Researcher: The target is a SpoVG family protein from Clostridia: MRVTKVDVTIPSSGYYLGYVSLVLDNAYTLNGVRITRRADGGLQVLYPHLAEREGKRRQIFAFKPMNPIAHKRIEQAVLSAYKEELRKAGSTSGF

The starting nanobody, numbered sequentially like the target, is: QVQLQESGGGLVQAGGSLRLSCAASGSIGSFLLVDWDRQAPGKQRELVATILVNGATFYADSVKGRFTISRDNAKNTVYLQMNSLKPEDTAVYYCNAEFLDSSGRWIRYWGQGTQVTVSS

This is the structural model for those sequences.
């Protein structure tokens, strides 16, 4: 399974740092992927779930990778696209 | 090599305000984001606020509405304005940022920290 496209929407504020749609094997669209921060400051990919949307604990995922290799592949593709989209928004050195 | 230096910490009474500064220097490339984290004695470090290169801002629930992150490009400085301070805001505050290096890789740098103490 390959991630063949990543579409990133970066909000101006709110809880989530990004909203992401994926295309898998040029055949399937996966929506509802989000980006947030872990407690240690790293970026985290959140997979879509069927539970209530209020940011409370998850219940059942609509989609999630079942092993570390699949998880890493999706995470790397999503985070790379997210950082590139942010880079396009910034053009100056420094803060 | 990027260096980050925090300043502006100190002792303040509950309900008071402080403004922290994070100044960047050295071989500075483009940044991706700047975080303020904090660590209280005996606790894990937690994310407080984030500003992205496009200006978007994000806050931990515990500080939302009281803290404001901002940047000044001319001074290579990011600020954390902390209002309505509470004793539970007492911690060492760290800035950290992700910069693009000359080889095209994103590298994260950390400051040394500045102590904030809020007395009741």
């Amino acid at each position: 399974m390959r991630v063949t496209k990543v579409d990133v929407t970066i909000p101006s504020s709110g809880y989530y740092l990004g909203y992401v749609s994926l295309v898998l094997d040029n055949a399937y669209t996966l929506n509802g992927v989000r980006i947030t921060r872990r407690a240690d400051g790293g970026l985290q990919v959140l997979y879509p779930h069927l539970a209530e949307r209020e940011g409370k604990r998850r219940q059942i995922f609509a989609f999630k990778p079942m092993n570390p290799i699949a998880h890493k592949r999706i995470e790397q593709a999503v985070l790379s696209a997210y950082k590139e989209e942010l880079r396009k928004a910034g053009s100056t050195s420094g803060f | 090599q990027v260096q980050l230096q925090e300043s502006g910490g100190g002792l303040v009474q509950a309900g008071g305000s402080l403004r922290l500064s994070c100044a960047a220097s050295g071989s500075i490339g483009s940044f991706l984001l700047v975080d303020w984290d904090r660590q209280a004695p005996g606790k894990q470090r937690e994310l407080v606020a984030t500003i992205l290169v496009n200006g978007a801002t994000f806050y931990a629930d515990s500080v939302k509405g009281r803290f404001t992150i901002s940047r000044d490009n001319a001074k290579n400085t990011v600020y954390l304005q902390m209002n309505s301070l509470k004793p539970e805001d007492t911690a060492v505050y760290y800035c950290n940022a992700e910069f693009l290096d000359s080889s095209g890789r994103w590298i994260r740098y950390w400051g040394q920290g500045t102590q904030v103490t809020v007395s009741s």

Modeller: All structures and effects here come from prediction, with no binding measured.

Researcher: What does F31Q/L33V do in the binder's CDR1?

Modeller: It ranks lower than the starting design, which remains the baseline. Neither has a reliable pose, so contacts cannot explain the difference.

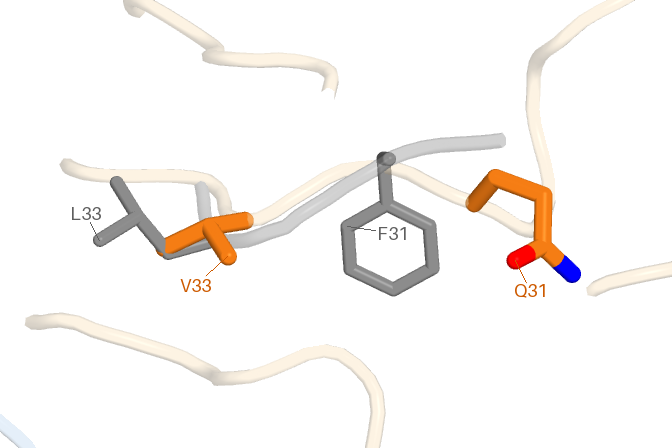
F31Q/L33V, with the old binder overlaid on the new pose and no target residue near enough to draw; close-ups show old side chains gray, new ones orange and target residues blue. Throughout, dashed lines are the polar contacts of just the one model drawn; the description keeps to bonds found in a majority of the models.

Researcher: And L33I/L100F, in CDR1 and CDR3?

Modeller: Predicted affinity is much higher, making this the baseline. A defined pose appears, with I33 against target L43 and L86, and F100 against the helix residues K83 and R87. Isoleucine plausibly suits the leucine patch, while an aromatic ring can lie along the hydrocarbon stems of lysine and arginine. Either edit could be responsible.

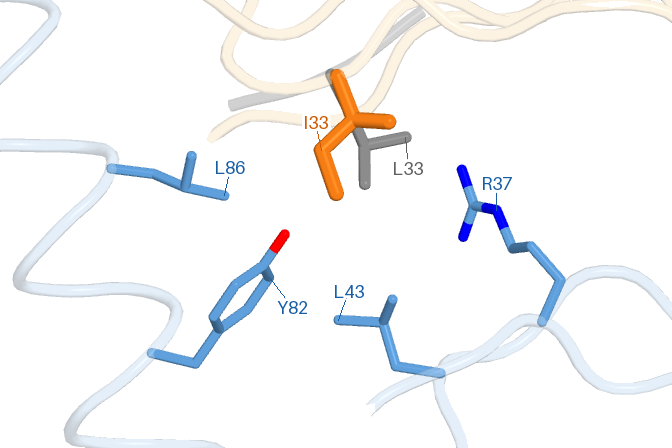
L33I beside target R37, L43, Y82 and L86.

Researcher: What about A56G/F58V in CDR2?

Modeller: It ranks higher and is carried forward. A56 rested on target S12, whereas glycine only grazes P11 and S12. F58 spread over target P11, S13, G14, Y16 and L17; valine meets Y15 and L17. Binder L52 leaves target L86 for P11 and L17, and binder T50 also reaches L17. The smaller residues may let CDR2 settle differently against this loop.

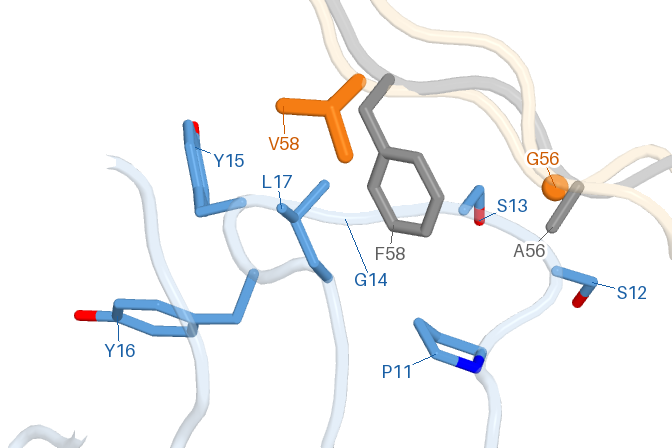
A56G/F58V along target P11 to L17.

Researcher: How does N54M/F100E fare?

Modeller: It is expected to hurt badly, and the pose becomes uncertain. N54 hydrogen-bonded to the backbone of target I10 and P11, which methionine's side chain cannot replicate. Glutamate might seem suited to target K83 and R87, but it removes the ring that lay against them. Either loss could matter.

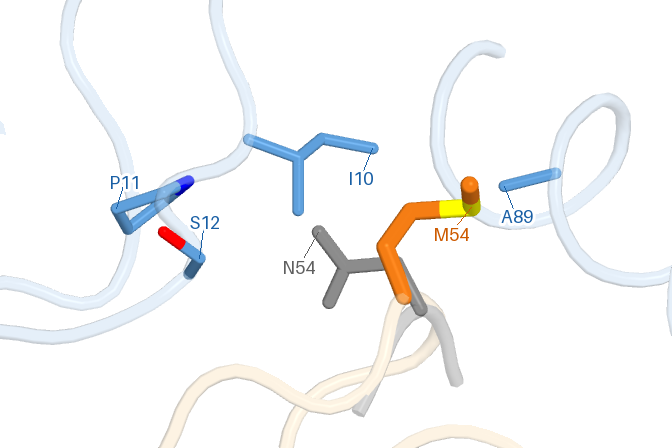
N54M overlaid on the baseline pose, near target I10, P11, S12 and A89.

Researcher: Suppose the edits are V34Y/F100E?

Modeller: That ranks far lower, without a dependable pose. Binder V34 had no consistent target contact, though tyrosine there could disturb the nanobody's fold. F100E is common to both setbacks, suggesting that opposite charge cannot replace the ring's packing, but it never appears alone.

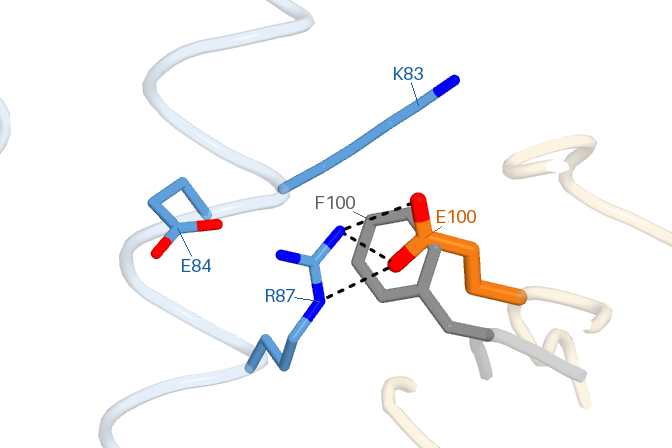
F100E near target K83, E84 and R87.

Researcher: What happens with L32T/G55Q?

Modeller: Predicted affinity is much lower, and no clear pose remains. L32 lay against target L86 and R87, a surface that shorter, polar threonine probably covers poorly. G55 only brushed target S12, although glycine's flexibility could matter to CDR2.

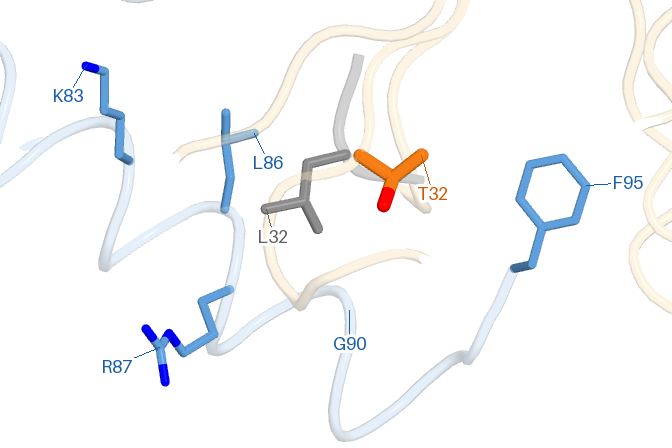
L32T overlaid on the baseline pose, near target K83, L86, R87, G90 and F95.

Researcher: And F31I/E98R?

Modeller: This design ranks far lower. Binder E98 formed a salt bridge with target R37; arginine puts a like charge there instead, despite hydrogen-bonding to the target's G41 backbone. I31 gains contact with target F95, while binder I33 loses target L43. The charge reversal is the likelier cause.

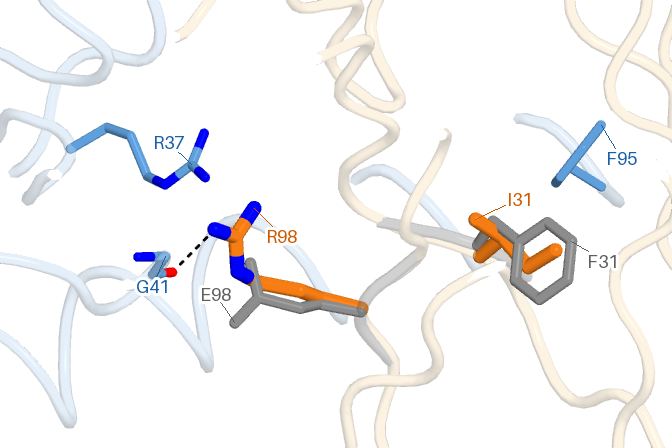
F31I/E98R with target R37, G41 and F95.

Researcher: What does L32Q/D35H bring?

Modeller: It is expected to hurt greatly, leaving the binder's placement unresolved. Position 32 again trades the leucine against target L86 and R87 for a polar residue. D35 made another salt bridge with target R37, which mostly neutral histidine is unlikely to replace.

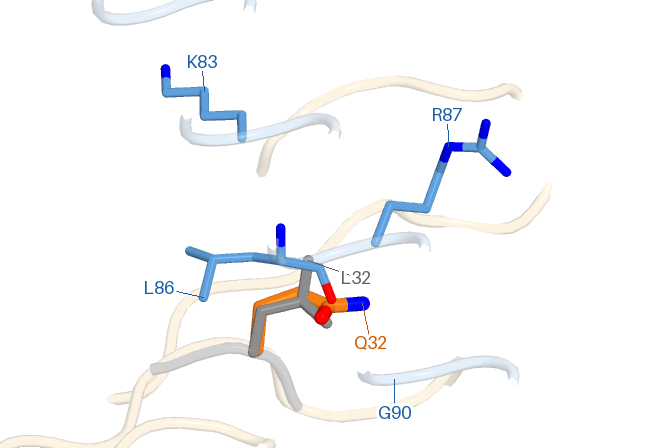
L32Q near target K83, L86, R87 and G90.

Researcher: How about F31L/G55R?

Modeller: Predicted affinity is about the same, so the baseline stays. Position 31 has no lasting contact either way, and R55 skims target S12 as glycine did. Binder L52 loses target P11. Since position 55 accepts a large residue, L32T looks the likelier problem in L32T/G55Q.

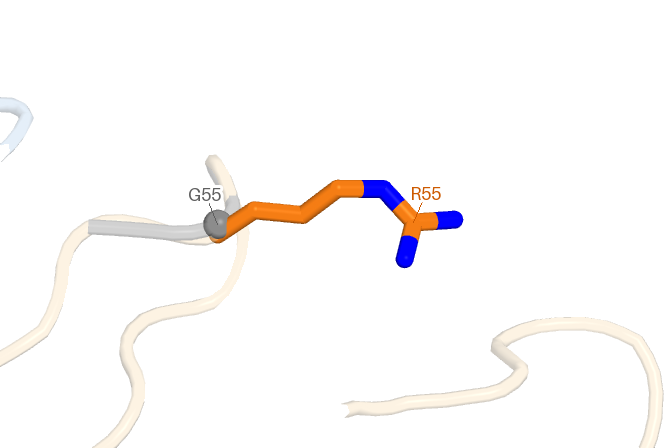
G55R, with no target residue near enough to draw.

Researcher: What comes of F100Y/R108P in CDR3?

Modeller: It ranks far lower, with no trustworthy pose. Tyrosine retains the kind of ring that met target K83 and R87. Binder R108, although close to the like-charged target R37, packed against target G41 and hydrogen-bonded to its backbone. Proline lacks that reach and could distort CDR3.

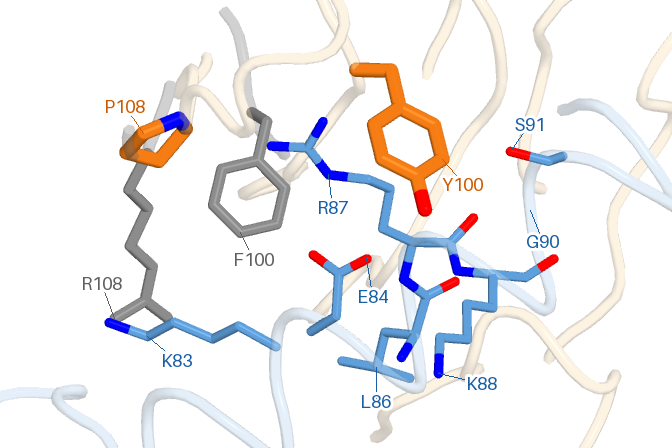
F100Y/R108P overlaid on the baseline pose, with target residues including K83, L86 and R87.

Researcher: And E98D/F99T?

Modeller: These edits are expected to help, and both join the baseline. The shorter aspartate keeps the salt bridge with target R37, while position 99 makes no regular contact before or after. Binder L52 gains target I10, W106 gains target L43, and R108 now packs against target R37. Binder I33 loses L43, and R108 loses its hydrogen bond to G41. CDR3 may sit better, though neither edit can take the credit alone.

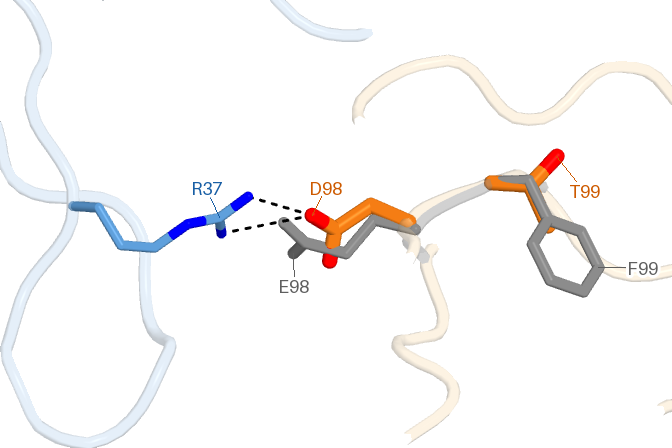
E98D/F99T beside target R37.

Researcher: What is the effect of I33L/N54A?

Modeller: Predicted affinity is lower. Leucine still meets target L86, but alanine gives up N54's backbone hydrogen bonds to target I10 and P11, only glancing off A89 and S93. Binder L52 also loses I10 and P11, and R108 its packing on R37. The missing hydrogen bonds are a plausible cause, though side-chain shape at 33 may contribute.

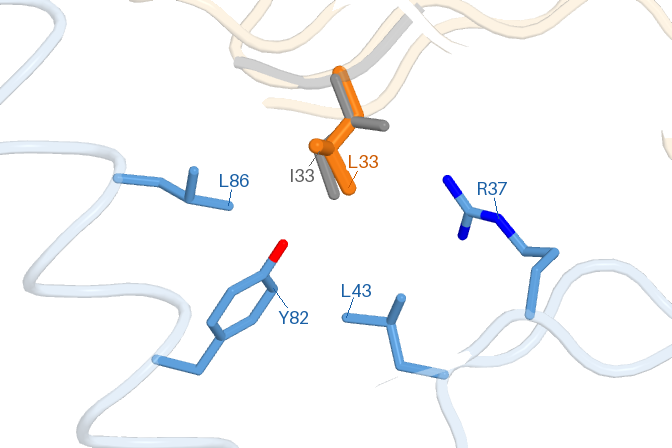
I33L beside target R37, L43, Y82 and L86.

Researcher: Where does F31Y/Y59K land?

Modeller: It ranks about level, leaving the baseline in place. Y31 finds no stable contact, and position 59 stays at the fringe, near target G14 and now Y15. Binder T57 gains a backbone hydrogen bond with target G14, and binder V58 and K64 reach target Y16 and Y15 respectively. N54 loses its bond to I10, so gains and losses may cancel.

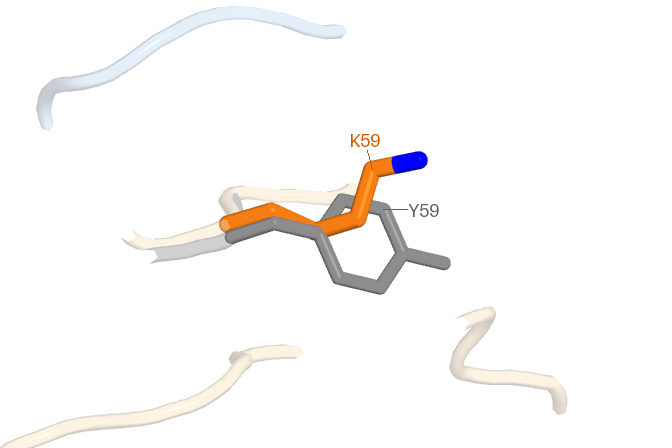
Y59K, with no target residue near enough to draw.

Researcher: What about V58I/F100Y?

Modeller: Predicted affinity is essentially unchanged, and the baseline holds. V58 touched only target Y15 in this baseline; isoleucine spans G14 to L17, but binder T50 loses L17. Y100 lies against target K83 and R87 as phenylalanine did. Either ring seems acceptable, which points toward the proline in F100Y/R108P.

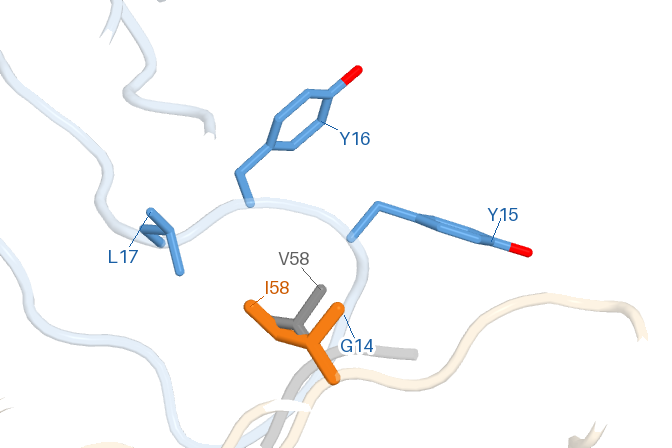
V58I along target G14, Y15, Y16 and L17.

Researcher: And I33D/D35E?

Modeller: The design ranks much lower and has no settled pose. Aspartate puts a charge where I33 touched the hydrophobic target L86, which is probably costly. Glutamate keeps D35's charge, but its extra length might misalign the salt bridge with target R37.

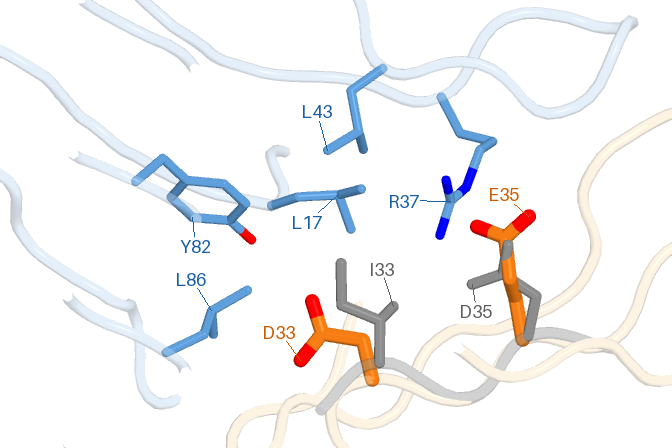
I33D/D35E overlaid on the baseline pose, near target L17, R37, L43, Y82 and L86.

Researcher: How does F31I/R108P do?

Modeller: It is expected to hurt severely, and the pose is again uncertain. F31 had no persistent contact, whereas R108 packed against target R37 and G41. Position 31 has tolerated leucine and tyrosine, and an earlier design with isoleucine there kept a pose, so proline is the stronger suspect.

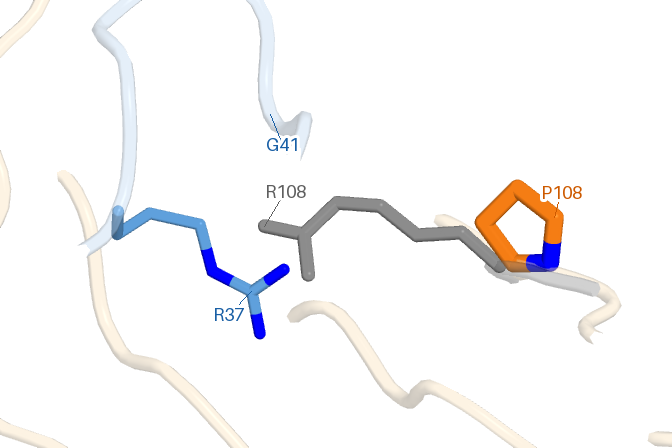
R108P overlaid on the baseline pose, near target R37 and G41.

Researcher: What does V58N/W106L do?

Modeller: It ranks lower. N58 keeps target Y15, hydrogen-bonds to its backbone and adds G14. W106 covered target L43 and K83; leucine meets K83 and L86 instead. Binder I33 gains target L17, F100 gains L86, and T57 bonds to G14's backbone. However, binder T50 and L52 both lose L17, and L32 loses R87. Lost packing may outweigh the additions, with either edit potentially responsible.

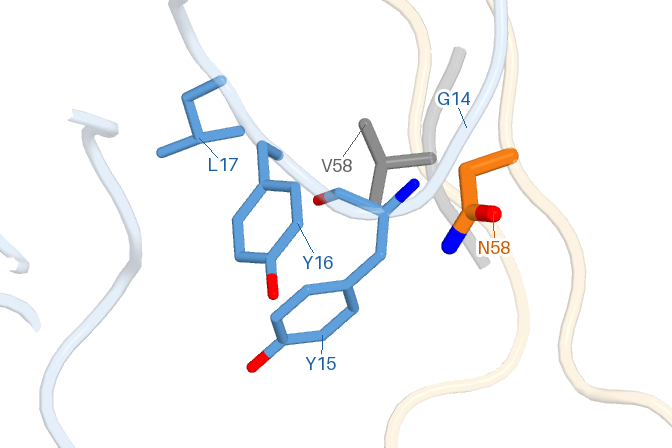
V58N along target G14, Y15, Y16 and L17.

Researcher: Which design is best overall, and what does this target want?

Modeller: The baseline carrying L33I/A56G/F58V/E98D/F99T/L100F ranks highest, far above the start, with a confidently predicted interface: QVQLQESGGGLVQAGGSLRLSCAASGSIGSFLIVDWDRQAPGKQRELVATILVNGGTVYADSVKGRFTISRDNAKNTVYLQMNSLKPEDTAVYYCNADTFDSSGRWIRYWGQGTQVTVSS

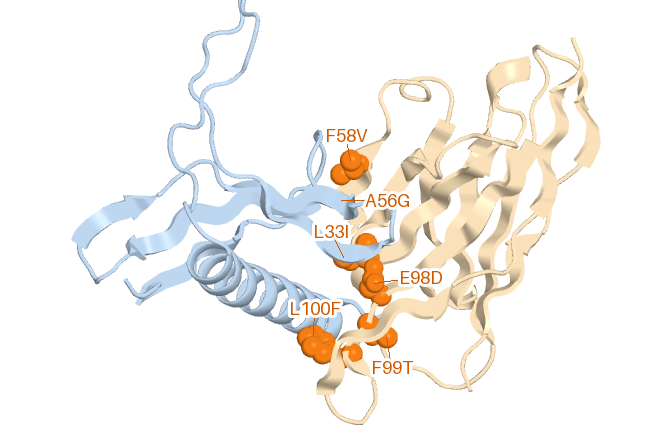
The whole complex, with the target pale blue, the binder pale orange and side chains that differ from the start as orange spheres.

Modeller: Edits came in pairs, so individual preferences are inferences. On the target helix, the predictions favor hydrophobic cover: binder L32 against L86 and R87, I33 against L86, and phenylalanine or tyrosine at 100 against K83 and R87. Binder W106 bridges target K83 and L43.

Opposite target R37, they favor acidic residues at binder 35 and 98, both aspartate in the best design. Binder R108 appears worth keeping despite its positive charge.

Along the target's I10 to L17 stretch, they favor binder N54 for backbone hydrogen bonds, and valine or isoleucine at 58, with T50 and L52 meeting L17. Binder S30, V53, T57, R71 and W110 also make contact but were never varied, while 31, 55 and 59 seem permissive.

The predictions argue against polar residues at binder 32, negative charge at 33 or 100, positive charge at 98, proline at 108, and losing the amide at 54.